# A minibinder against an anti-sigma factor antagonist

A glycine sits in a short loop between helical stretches of the target, an anti-sigma factor antagonist from the Bacteroidota/Chlorobiota group. Having no side chain, it leaves the backbone accessible amid leucines and a phenylalanine.

Target sequence: MNEKLQILKERTEDVEIIFVGGILDAHTAPILENSIKETIENGIVRIIFNLKDLEYISSAGLGVFMAFIEEIRNKNGDFKFAEMKEKIYSIFELLGFHLIFDILKSNDEAINYFKNNYLKKNEW

Starting binder, 85 residues: SSLTDEEAREIALKLLKEKVKDYKDEPVETFILEFLYPAVKYTLDIAEILVEYQIKKAEENPEIYTPQFVEDLKEVLRILRRRHQ

Folding the sequences together gives this model.
Amino acid sequence: MNEKLQILKERTEDVEIIFVGGILDAHTAPILENSIKETIENGIVRIIFNLKDLEYISSAGLGVFMAFIEEIRNKNGDFKFAEMKEKIYSIFELLGFHLIFDILKSNDEAINYFKNNYLKKNEW
Amino acid sequence: SSLTDEEAREIALKLLKEKVKDYKDEPVETFILEFLYPAVKYTLDIAEILVEYQIKKAEENPEIYTPQFVEDLKEVLRILRRRHQ
């Protein structure tokens, strides 16, 4: 499909990387919502959003992440972001989302954050 | 507990627009309304963090933000904290 939003997924162990490219707005937000729902339904709660190719995000797009973060964290998971463009990062920083989410340089760094943080939290 | 979509939006918009009418066309007003709506809708804990951050930024940039804008954000924070109880 040649949509304004492109979604690709890669799985590595218990982490899913969702590549989000193009335009994330009120019209395209349901596409990302469904992709996140599918990942959670498959039992994956450790998600990396790779935003390297994301060109635009609206409040409706930001709302997608907010809609799922409580559920994910209640299941001992998290969202992490990787490779976002400077203009997208500026929106996240203006909002204070850098205080809520880990925003990282690469997928590998985000995977390492999950390995280190998850192991520390699950020392039961 | 979470608020309904309409309740969360109405609280954020009423407080901000009532207190910061002079900001109607300002980029700051637009970004705050877009930021507060998702946060207030889904989790009061995150909304408090985001509003506290905005207060700190506004206090650090008095050339851009008026003292009245800071007081308006503090009123939003007080309301969020009472409802979070």
């Amino acid at each position: 499909m040649n949509e304004k939003l492109q979604i690709l997924k890669e799985r590595t162990e218990d982490v899913e990387i969702i590549f989000v490219g193009g335009i994330l707005d009120a019209h395209t937000a349901p596409i990302l919502e469904n992709s996140i729902k599918e990942t959670i339904e498959n039992g994956i709660v450790r998600i990396i959003f790779n935003l390297k190719d994301l060109e635009y995000i609206s409040s409706a797009g930001l709302g997608v992440f907010m809609a799922f973060i409580e559920e994910i964290r209640n299941k001992n998971g998290d969202f992490k972001f990787a490779e976002m463009k400077e203009k997208i990062y500026s929106i996240f920083e203006l909002l204070g989302f850098h205080l809520i989410f880990d925003i990282l340089k690469s997928n590998d760094e985000a995977i390492n954050y999950f390995k280190n943080n998850y192991l520390k939290k699950n020392e039961w | 507990s979470s608020l309904t979509d309409e309740e969360a939006r109405e609280i954020a918009l009423k407080l901000l627009k009532e207190k910061v009418k002079d900001y109607k066309d300002e980029p700051v007003e637009t970004f705050i309304l877009e930021f507060l709506y998702p946060a207030v809708k889904y989790t009061l804990d995150i909304a408090e963090i985001l509003v506290e951050y905005q207060i700190k930024k506004a206090e650090e940039n008095p050339e851009i933000y008026t003292p009245q804008f800071v007081e308006d954000l503090k009123e939003v924070l007080r309301i969020l904290r009472r409802r979070h109880q």

The binder's third helix lay over this glycine, Gly96, and its neighbours, while its second helix reached the target's Ser59, Met66, Ala67, Leu94 and Leu95. Every structure here was computed, and every binding outcome was inferred from those models without measurement. Each variant was built on the best design so far, and its swaps were kept only if it surpassed that design.

## Leu15→Arg/Tyr53→Arg

Leu15→Arg/Tyr53→Arg was predicted to weaken binding. The binder's Leu15, in the first helix, had no stable contact with the target. Its Tyr53, in the third, had hydrogen-bonded to the target's Glu93 backbone and rested on Leu95, Gly96, His98 and Leu99. Flexible, charged arginine may replace that ring poorly, although the variant could not be placed reliably enough to tell.

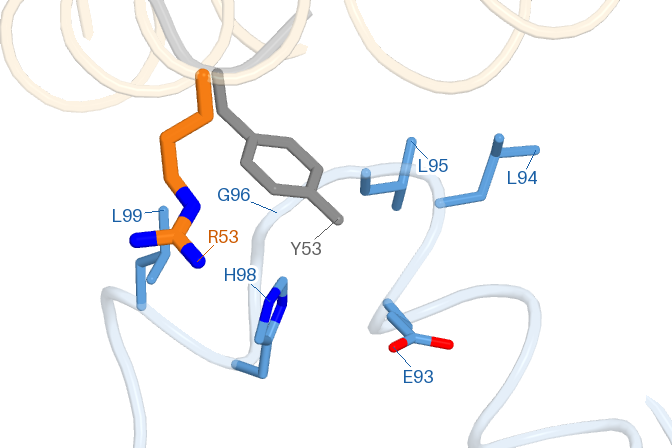
Tyr53→Arg laid onto the earlier pose near the target's Glu93, Gly96 and Leu99, with the old side chain gray, the new one orange and target residues blue. The close-ups each come from a single predicted structure, whose polar contacts are dashed; some don't hold up in repeat predictions, and the text doesn't count them.

## Phe31→Ile/Tyr42→Leu

With Phe31→Ile/Tyr42→Leu, the modelled interface deteriorated. Both rings belonged to the binder's second helix, Phe31 lying against the target's Leu94 and Tyr42 against its Met66 and Ala67. The replacements were still hydrophobic, yet no dependable pose emerged, suggesting that shape or reach mattered at one or both positions.

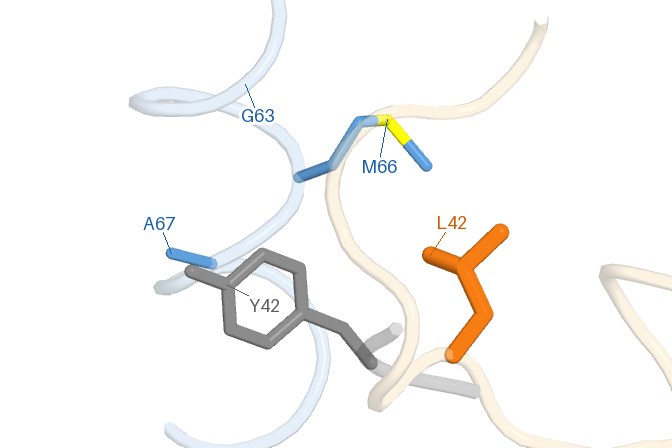
Tyr42→Leu beside the target's Gly63, Met66 and Ala67.

## Glu34→Gln/Tyr53→Leu

The model predicted weaker binding for Glu34→Gln/Tyr53→Leu. Glutamine removed a charge from the binder's second helix, opposite the target's Ser59. Leucine at binder position 53 had no polar group with which to reach the target's Glu93 backbone. That loss was a plausible cause, but the variant's own contacts remained uncertain.

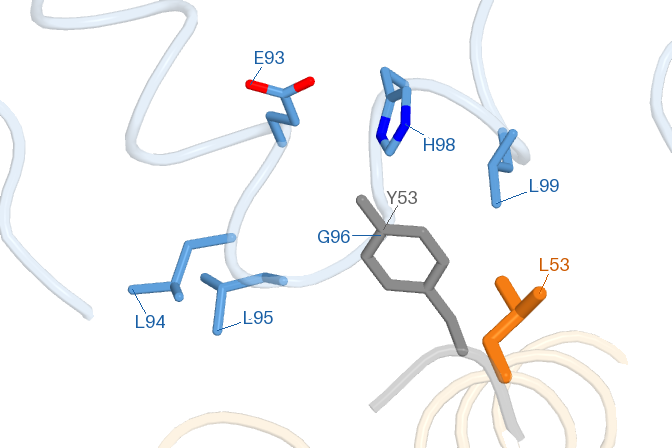
Tyr53→Leu beside the target's Glu93, Leu95, Gly96 and Leu99.

## Phe35→Pro/Ile49→Asn

Phe35→Pro/Ile49→Asn made the modelled interface deteriorate. The binder's Phe35 had covered the target's Leu94 and Leu95, and its Ile49 had met Leu99 and Ile100. Proline can distort a helix, and polar asparagine is a poor partner for hydrocarbon side chains. Either could explain why the complex lacked a well-defined arrangement.

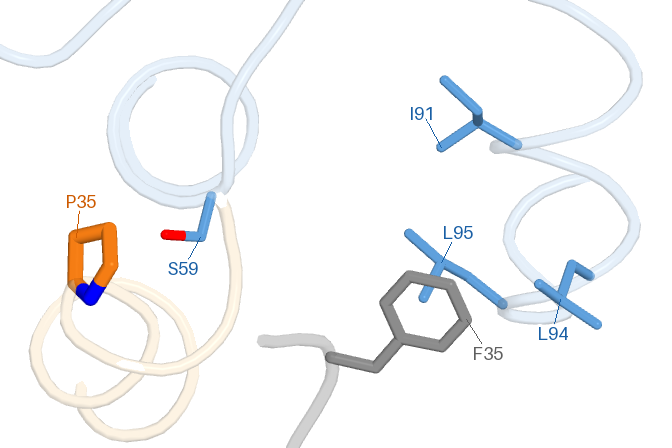
Phe35→Pro laid onto the earlier pose near the target's Ile91, Leu94 and Leu95.

## Leu50→Met/Tyr53→Arg

Binding was expected to weaken with Leu50→Met/Tyr53→Arg. The binder's Leu50, a helical turn from Tyr53, had nestled against the target's Gly96, Phe97 and Ile100. Methionine is a mild substitute, if more flexible. It came with an arginine already seen in a poorly placed variant, so the uncertain pose revealed little about methionine itself.

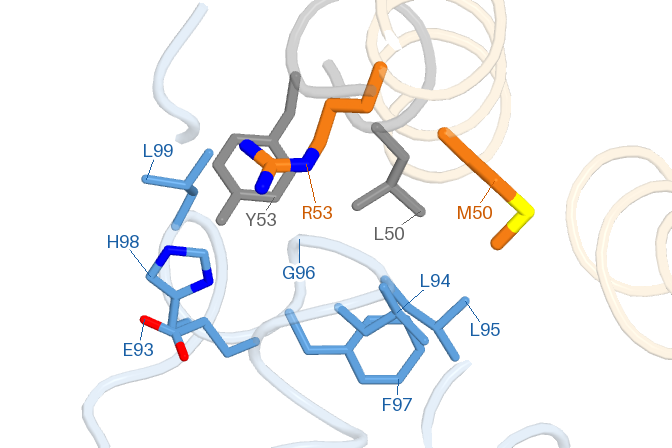
Tyr53→Arg and Leu50→Met beside the target's Glu93, Gly96, Phe97 and Leu99.

## Leu50→Phe/Gln54→Met

For Leu50→Phe/Gln54→Met, the prediction was weaker binding, with no convincing pose. Phenylalanine added bulk where the binder's Leu50 had approached the target's Gly96. Methionine could not reproduce the hydrogen bond from the binder's Gln54 to the target's Leu94 backbone. Crowding or the missing polar group might have been responsible.

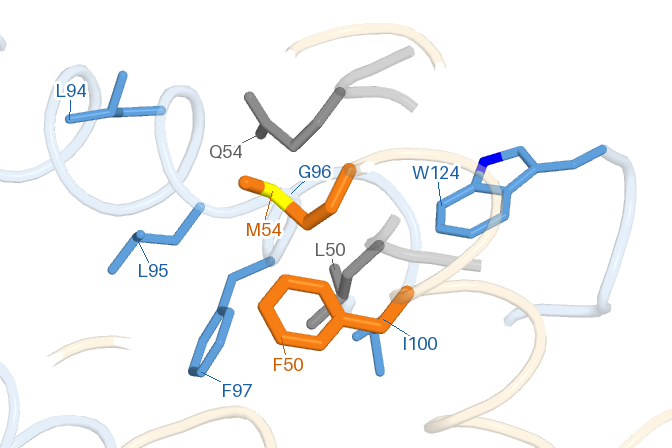
Leu50→Phe and Gln54→Met beside the target's Leu94, Gly96, Phe97 and Ile100.

## Tyr42→Phe/Leu50→Lys

The modelled interface deteriorated under Tyr42→Phe/Leu50→Lys. The first swap merely removed a hydroxyl from the ring facing the target's Met66 and Ala67. The second brought a charge toward its nonpolar Phe97 and Ile100. Burying lysine seemed the likelier penalty, though no trustworthy structure supported that reading.

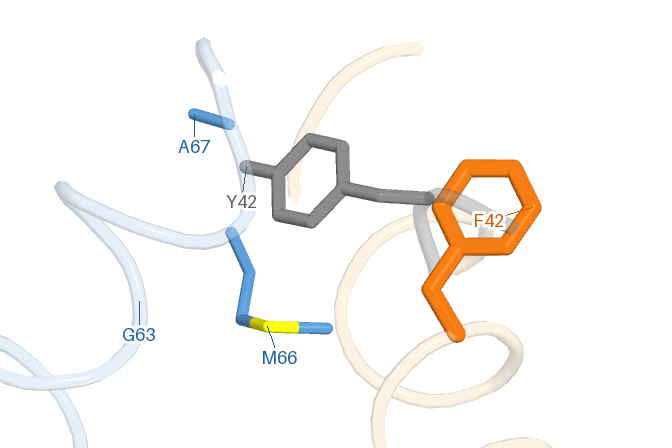
Tyr42→Phe laid onto the earlier pose near the target's Gly63, Met66 and Ala67.

## Ile46→Tyr/Tyr53→Gly

Ile46→Tyr/Tyr53→Gly was predicted to weaken binding and left the pose unresolved. The binder's Ile46, early in the third helix, had fitted against the target's Met66 and Ile100, where tyrosine may have been too large. Glycine at binder position 53 removed the whole side chain spanning the target's loop, and it also tends to loosen helices.

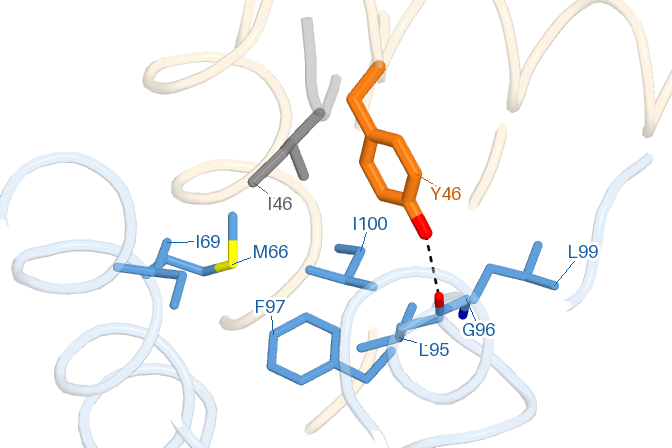
Ile46→Tyr beside the target's Met66, Ile69, Phe97 and Ile100.

## Gln54→Lys/Lys57→Glu

Weaker binding was computed for Gln54→Lys/Lys57→Glu. Both positions faced the target's Leu94: the binder's Gln54 had bonded to its backbone, while Lys57 had only grazed it. The new charges had little to gain from a leucine, and lysine may have missed the amide's bonding geometry. The model could not settle on a pose.

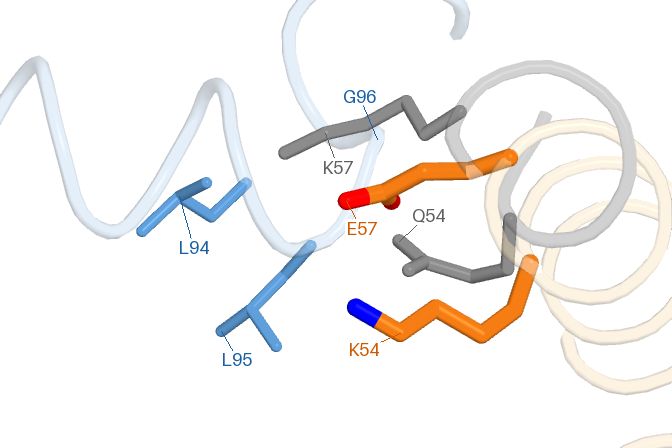
Gln54→Lys and Lys57→Glu beside the target's Leu94, Leu95 and Gly96.

## Phe35→Val/Gln54→Ser

After Phe35→Val/Gln54→Ser, the modelled interface deteriorated, and the binder's placement became doubtful. Both swaps shortened side chains directed at the target's Leu94. Valine offered less surface than the binder's Phe35, and serine, though able to hydrogen-bond, may have fallen short of the backbone that Gln54 had reached.

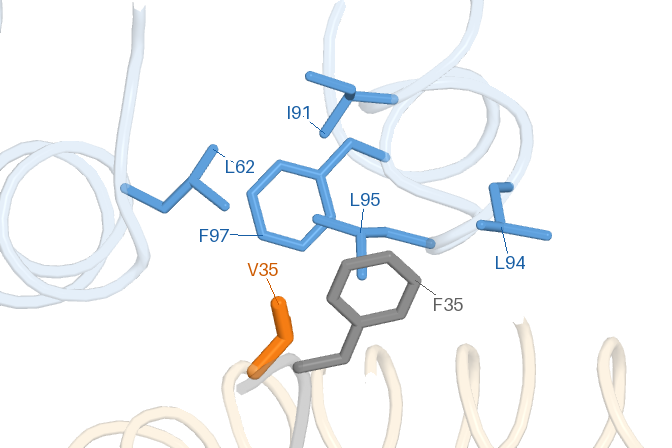
Phe35→Val laid onto the earlier pose near the target's Leu94, Leu95 and Phe97.

## Ile11→Lys/Tyr53→His

Ile11→Lys/Tyr53→His was predicted to strengthen binding, and the variant became the best design so far. Binder position 11, in the first helix, had no persistent target contact before or after. His53 kept tyrosine's hydrogen bond to the target's Glu93 backbone and added bonds to the backbone of Leu94 and Gly96. It still lay against Leu95, Gly96 and Leu99, but no longer His98. Elsewhere, the binder's Glu34 gained the target's Ala60, and its Phe35 gained Phe97.

A compact ring with polar nitrogens plausibly suited this exposed backbone better than tyrosine, and in a way that arginine, leucine and glycine could not. An indirect contribution from the binder's Lys11 could not be excluded.

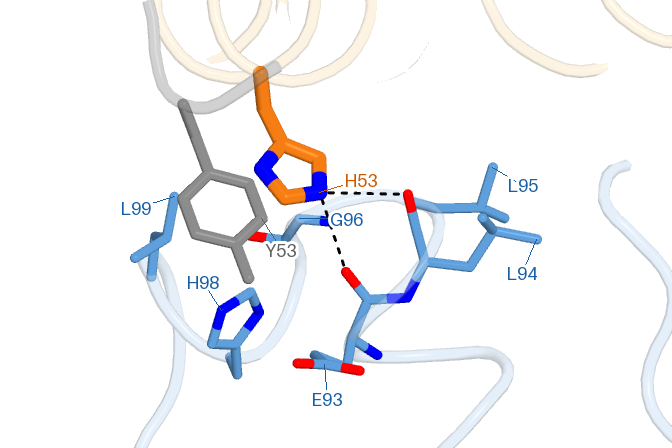
Tyr53→His beside the target's Glu93, Leu94, Leu95, Gly96 and Leu99.

## Phe35→Gln/Leu50→Gln

With Phe35→Gln/Leu50→Gln, predicted binding weakened sharply against the new best design. The binder's Phe35 had pressed on the target's Leu95 and Phe97, and its Leu50 on Met66, Gly96, Phe97 and Ile100. Polar amides were probably ill suited to this shared hydrophobic patch, and no credible pose remained.

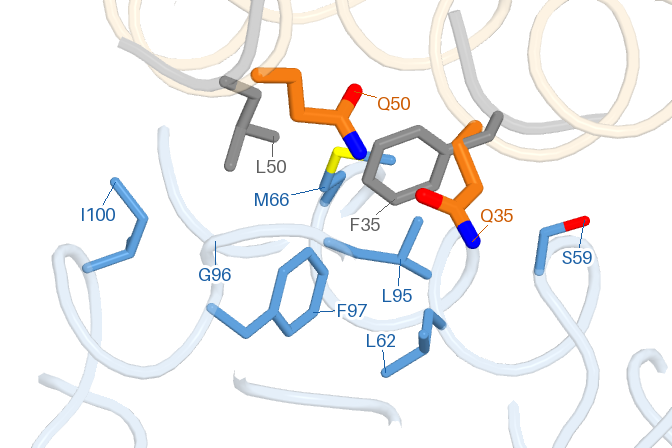
Leu50→Gln and Phe35→Gln laid onto the earlier pose near the target's Met66, Leu95, Phe97 and Ile100.

## Phe31→Leu/Phe35→Trp

Phe31→Leu/Phe35→Trp caused the modelled interface to deteriorate greatly. The binder's two phenylalanines, a turn apart, had both touched the target's Leu95. Shrinking one and enlarging the other preserved their hydrophobic character but not a reliable pose. Alongside the earlier swaps at these positions, this suggested a need for a particular shape.

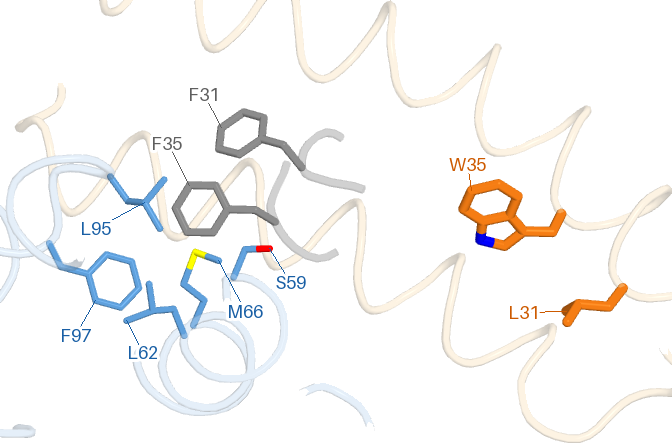
Phe35→Trp and Phe31→Leu laid onto the earlier pose near the target's Leu62, Leu95 and Phe97.

## Tyr42→Met/Leu50→Trp

Much weaker binding was predicted for Tyr42→Met/Leu50→Trp. Methionine replaced the binder's ring at the target's Ala67 with a flexible chain. Tryptophan demanded far more room than leucine among the target's Met66, Gly96, Phe97 and Ile100, and may have held the helices away. With the complex poorly defined, this remained conjecture.

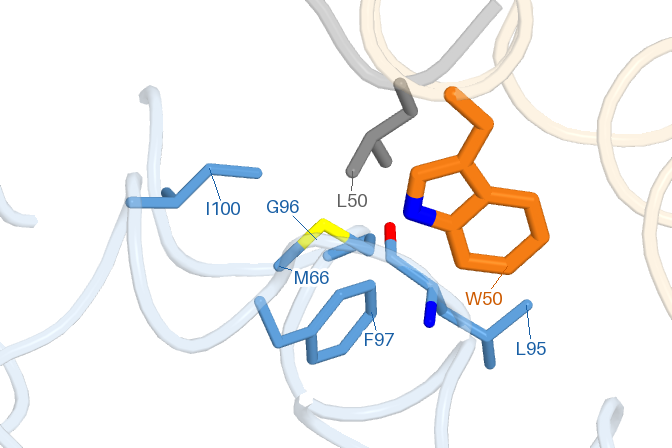
Leu50→Trp beside the target's Met66, Gly96, Phe97 and Ile100.

## Tyr42→Phe/Leu50→Phe

For Tyr42→Phe/Leu50→Phe, the modelled interface deteriorated markedly, without a secure pose. The binder retained a ring at the position facing the target's Ala67, so extra bulk near its Gly96 was the more natural suspect. Size could not be the whole story at binder position 50, however, since variants carrying methionine, lysine or glutamine there had also fared poorly.

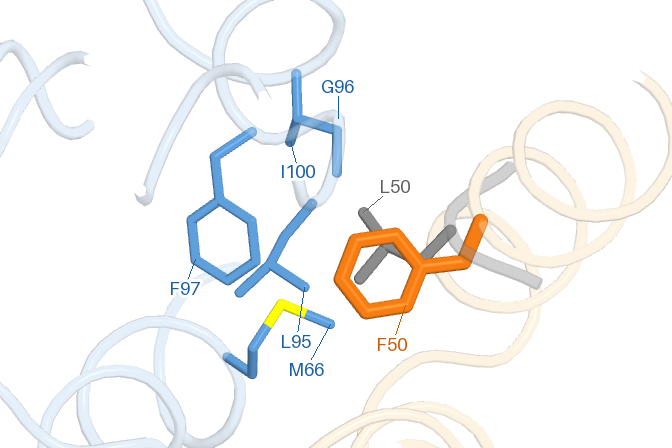
Leu50→Phe beside the target's Met66, Gly96, Phe97 and Ile100.

## Lys57→Leu/Tyr65→Phe

Lys57→Leu/Tyr65→Phe was predicted to strengthen binding greatly, and both swaps joined the best design so far. Where the binder's Lys57 had only brushed the target's Leu94, Leu57 packed against it. Binder position 65, in a loop, made no lasting target contact with either ring.

The wider interface shifted too. The binder's Phe31 gained the target's Ser58, Ser59 and Leu62, while its Glu34 lost Ala60, Ile49 lost Leu99 and Leu50 lost Phe97. Leucine probably complemented the target's Leu94 better than charged lysine or glutamate, though Phe65 might have helped through the binder's own fold.

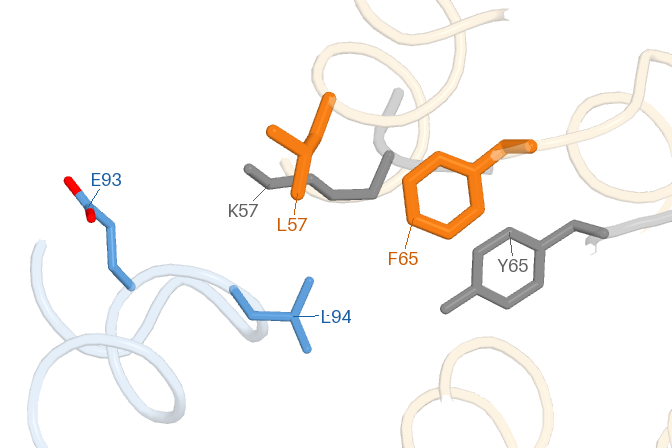
Lys57→Leu and Tyr65→Phe, shown with the target's Glu93 and Leu94.

## Tyr42→Asp/Leu57→Lys

Predicted binding weakened steeply with Tyr42→Asp/Leu57→Lys. Aspartate put a short, charged side chain where the binder's Tyr42 had covered the target's Met66 and Ala67, and lysine undid the leucine pairing at its Leu94. Earlier designs had accommodated Lys57, so the loss of a definite pose hinted that aspartate also did harm.

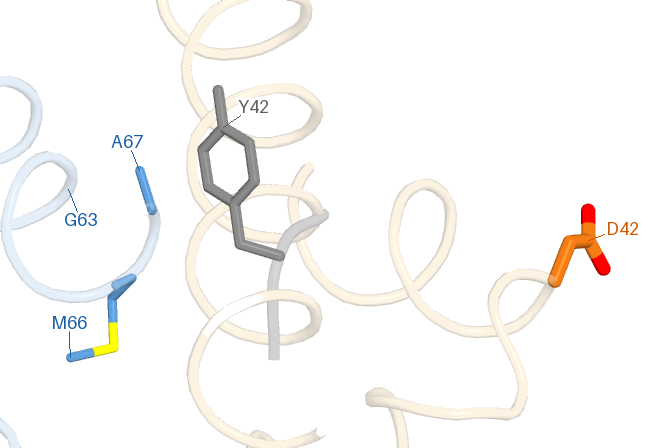
Tyr42→Asp laid onto the earlier pose near the target's Gly63, Met66 and Ala67.

## The resulting design

The best design overall carried Ile11→Lys/Tyr53→His/Lys57→Leu/Tyr65→Phe. It was predicted to bind far more strongly than the starting design, and its interface was modelled with confidence.

Final sequence: SSLTDEEAREKALKLLKEKVKDYKDEPVETFILEFLYPAVKYTLDIAEILVEHQIKLAEENPEIFTPQFVEDLKEVLRILRRRHQ

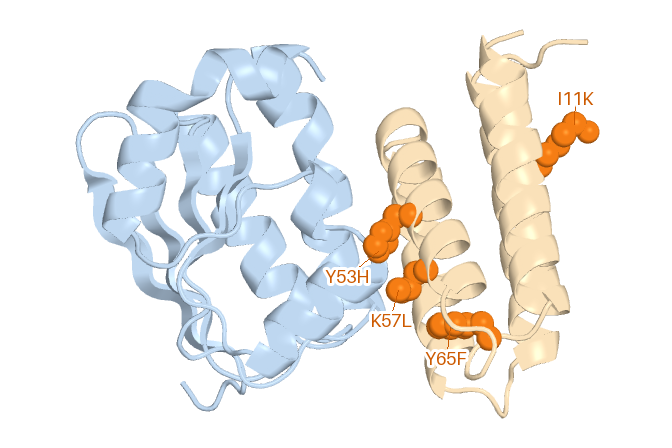
The whole final complex, with the target pale blue, the binder pale orange and the side chains that differ from the start as orange spheres.

## What the target wants from a binder

The predictions favored a shape-matched hydrophobic face. In the final model, the binder's Phe31 and Phe35 shared the target's Ser59, Leu62 and Leu95, with Phe35 extending to Met66 and Phe97. The binder's Tyr42 covered Met66 and Ala67, its Ile46 met Ile69 and Ile100, and its Leu50 lay on Gly96 and Ile100. The target's Leu94 was flanked by the binder's aliphatic Val28, Ile32 and Leu57.

Beside that face, they favored neutral polar groups able to reach the target's backbone. The binder's His53 bonded to the main chain of Glu93 and Leu94, and its Gln54 to that of Leu95.

Because the swaps came in pairs, individual preferences remained inferences. On that footing, the predictions favored phenylalanine at binder positions 31 and 35, tyrosine at 42, isoleucine at 46, leucine at 50 and 57, histidine at 53 and glutamine at 54. They argued against proline or glycine in the contacting helices, charges or amides facing the hydrophobic patch, and larger rings at positions 35, 46 and 50.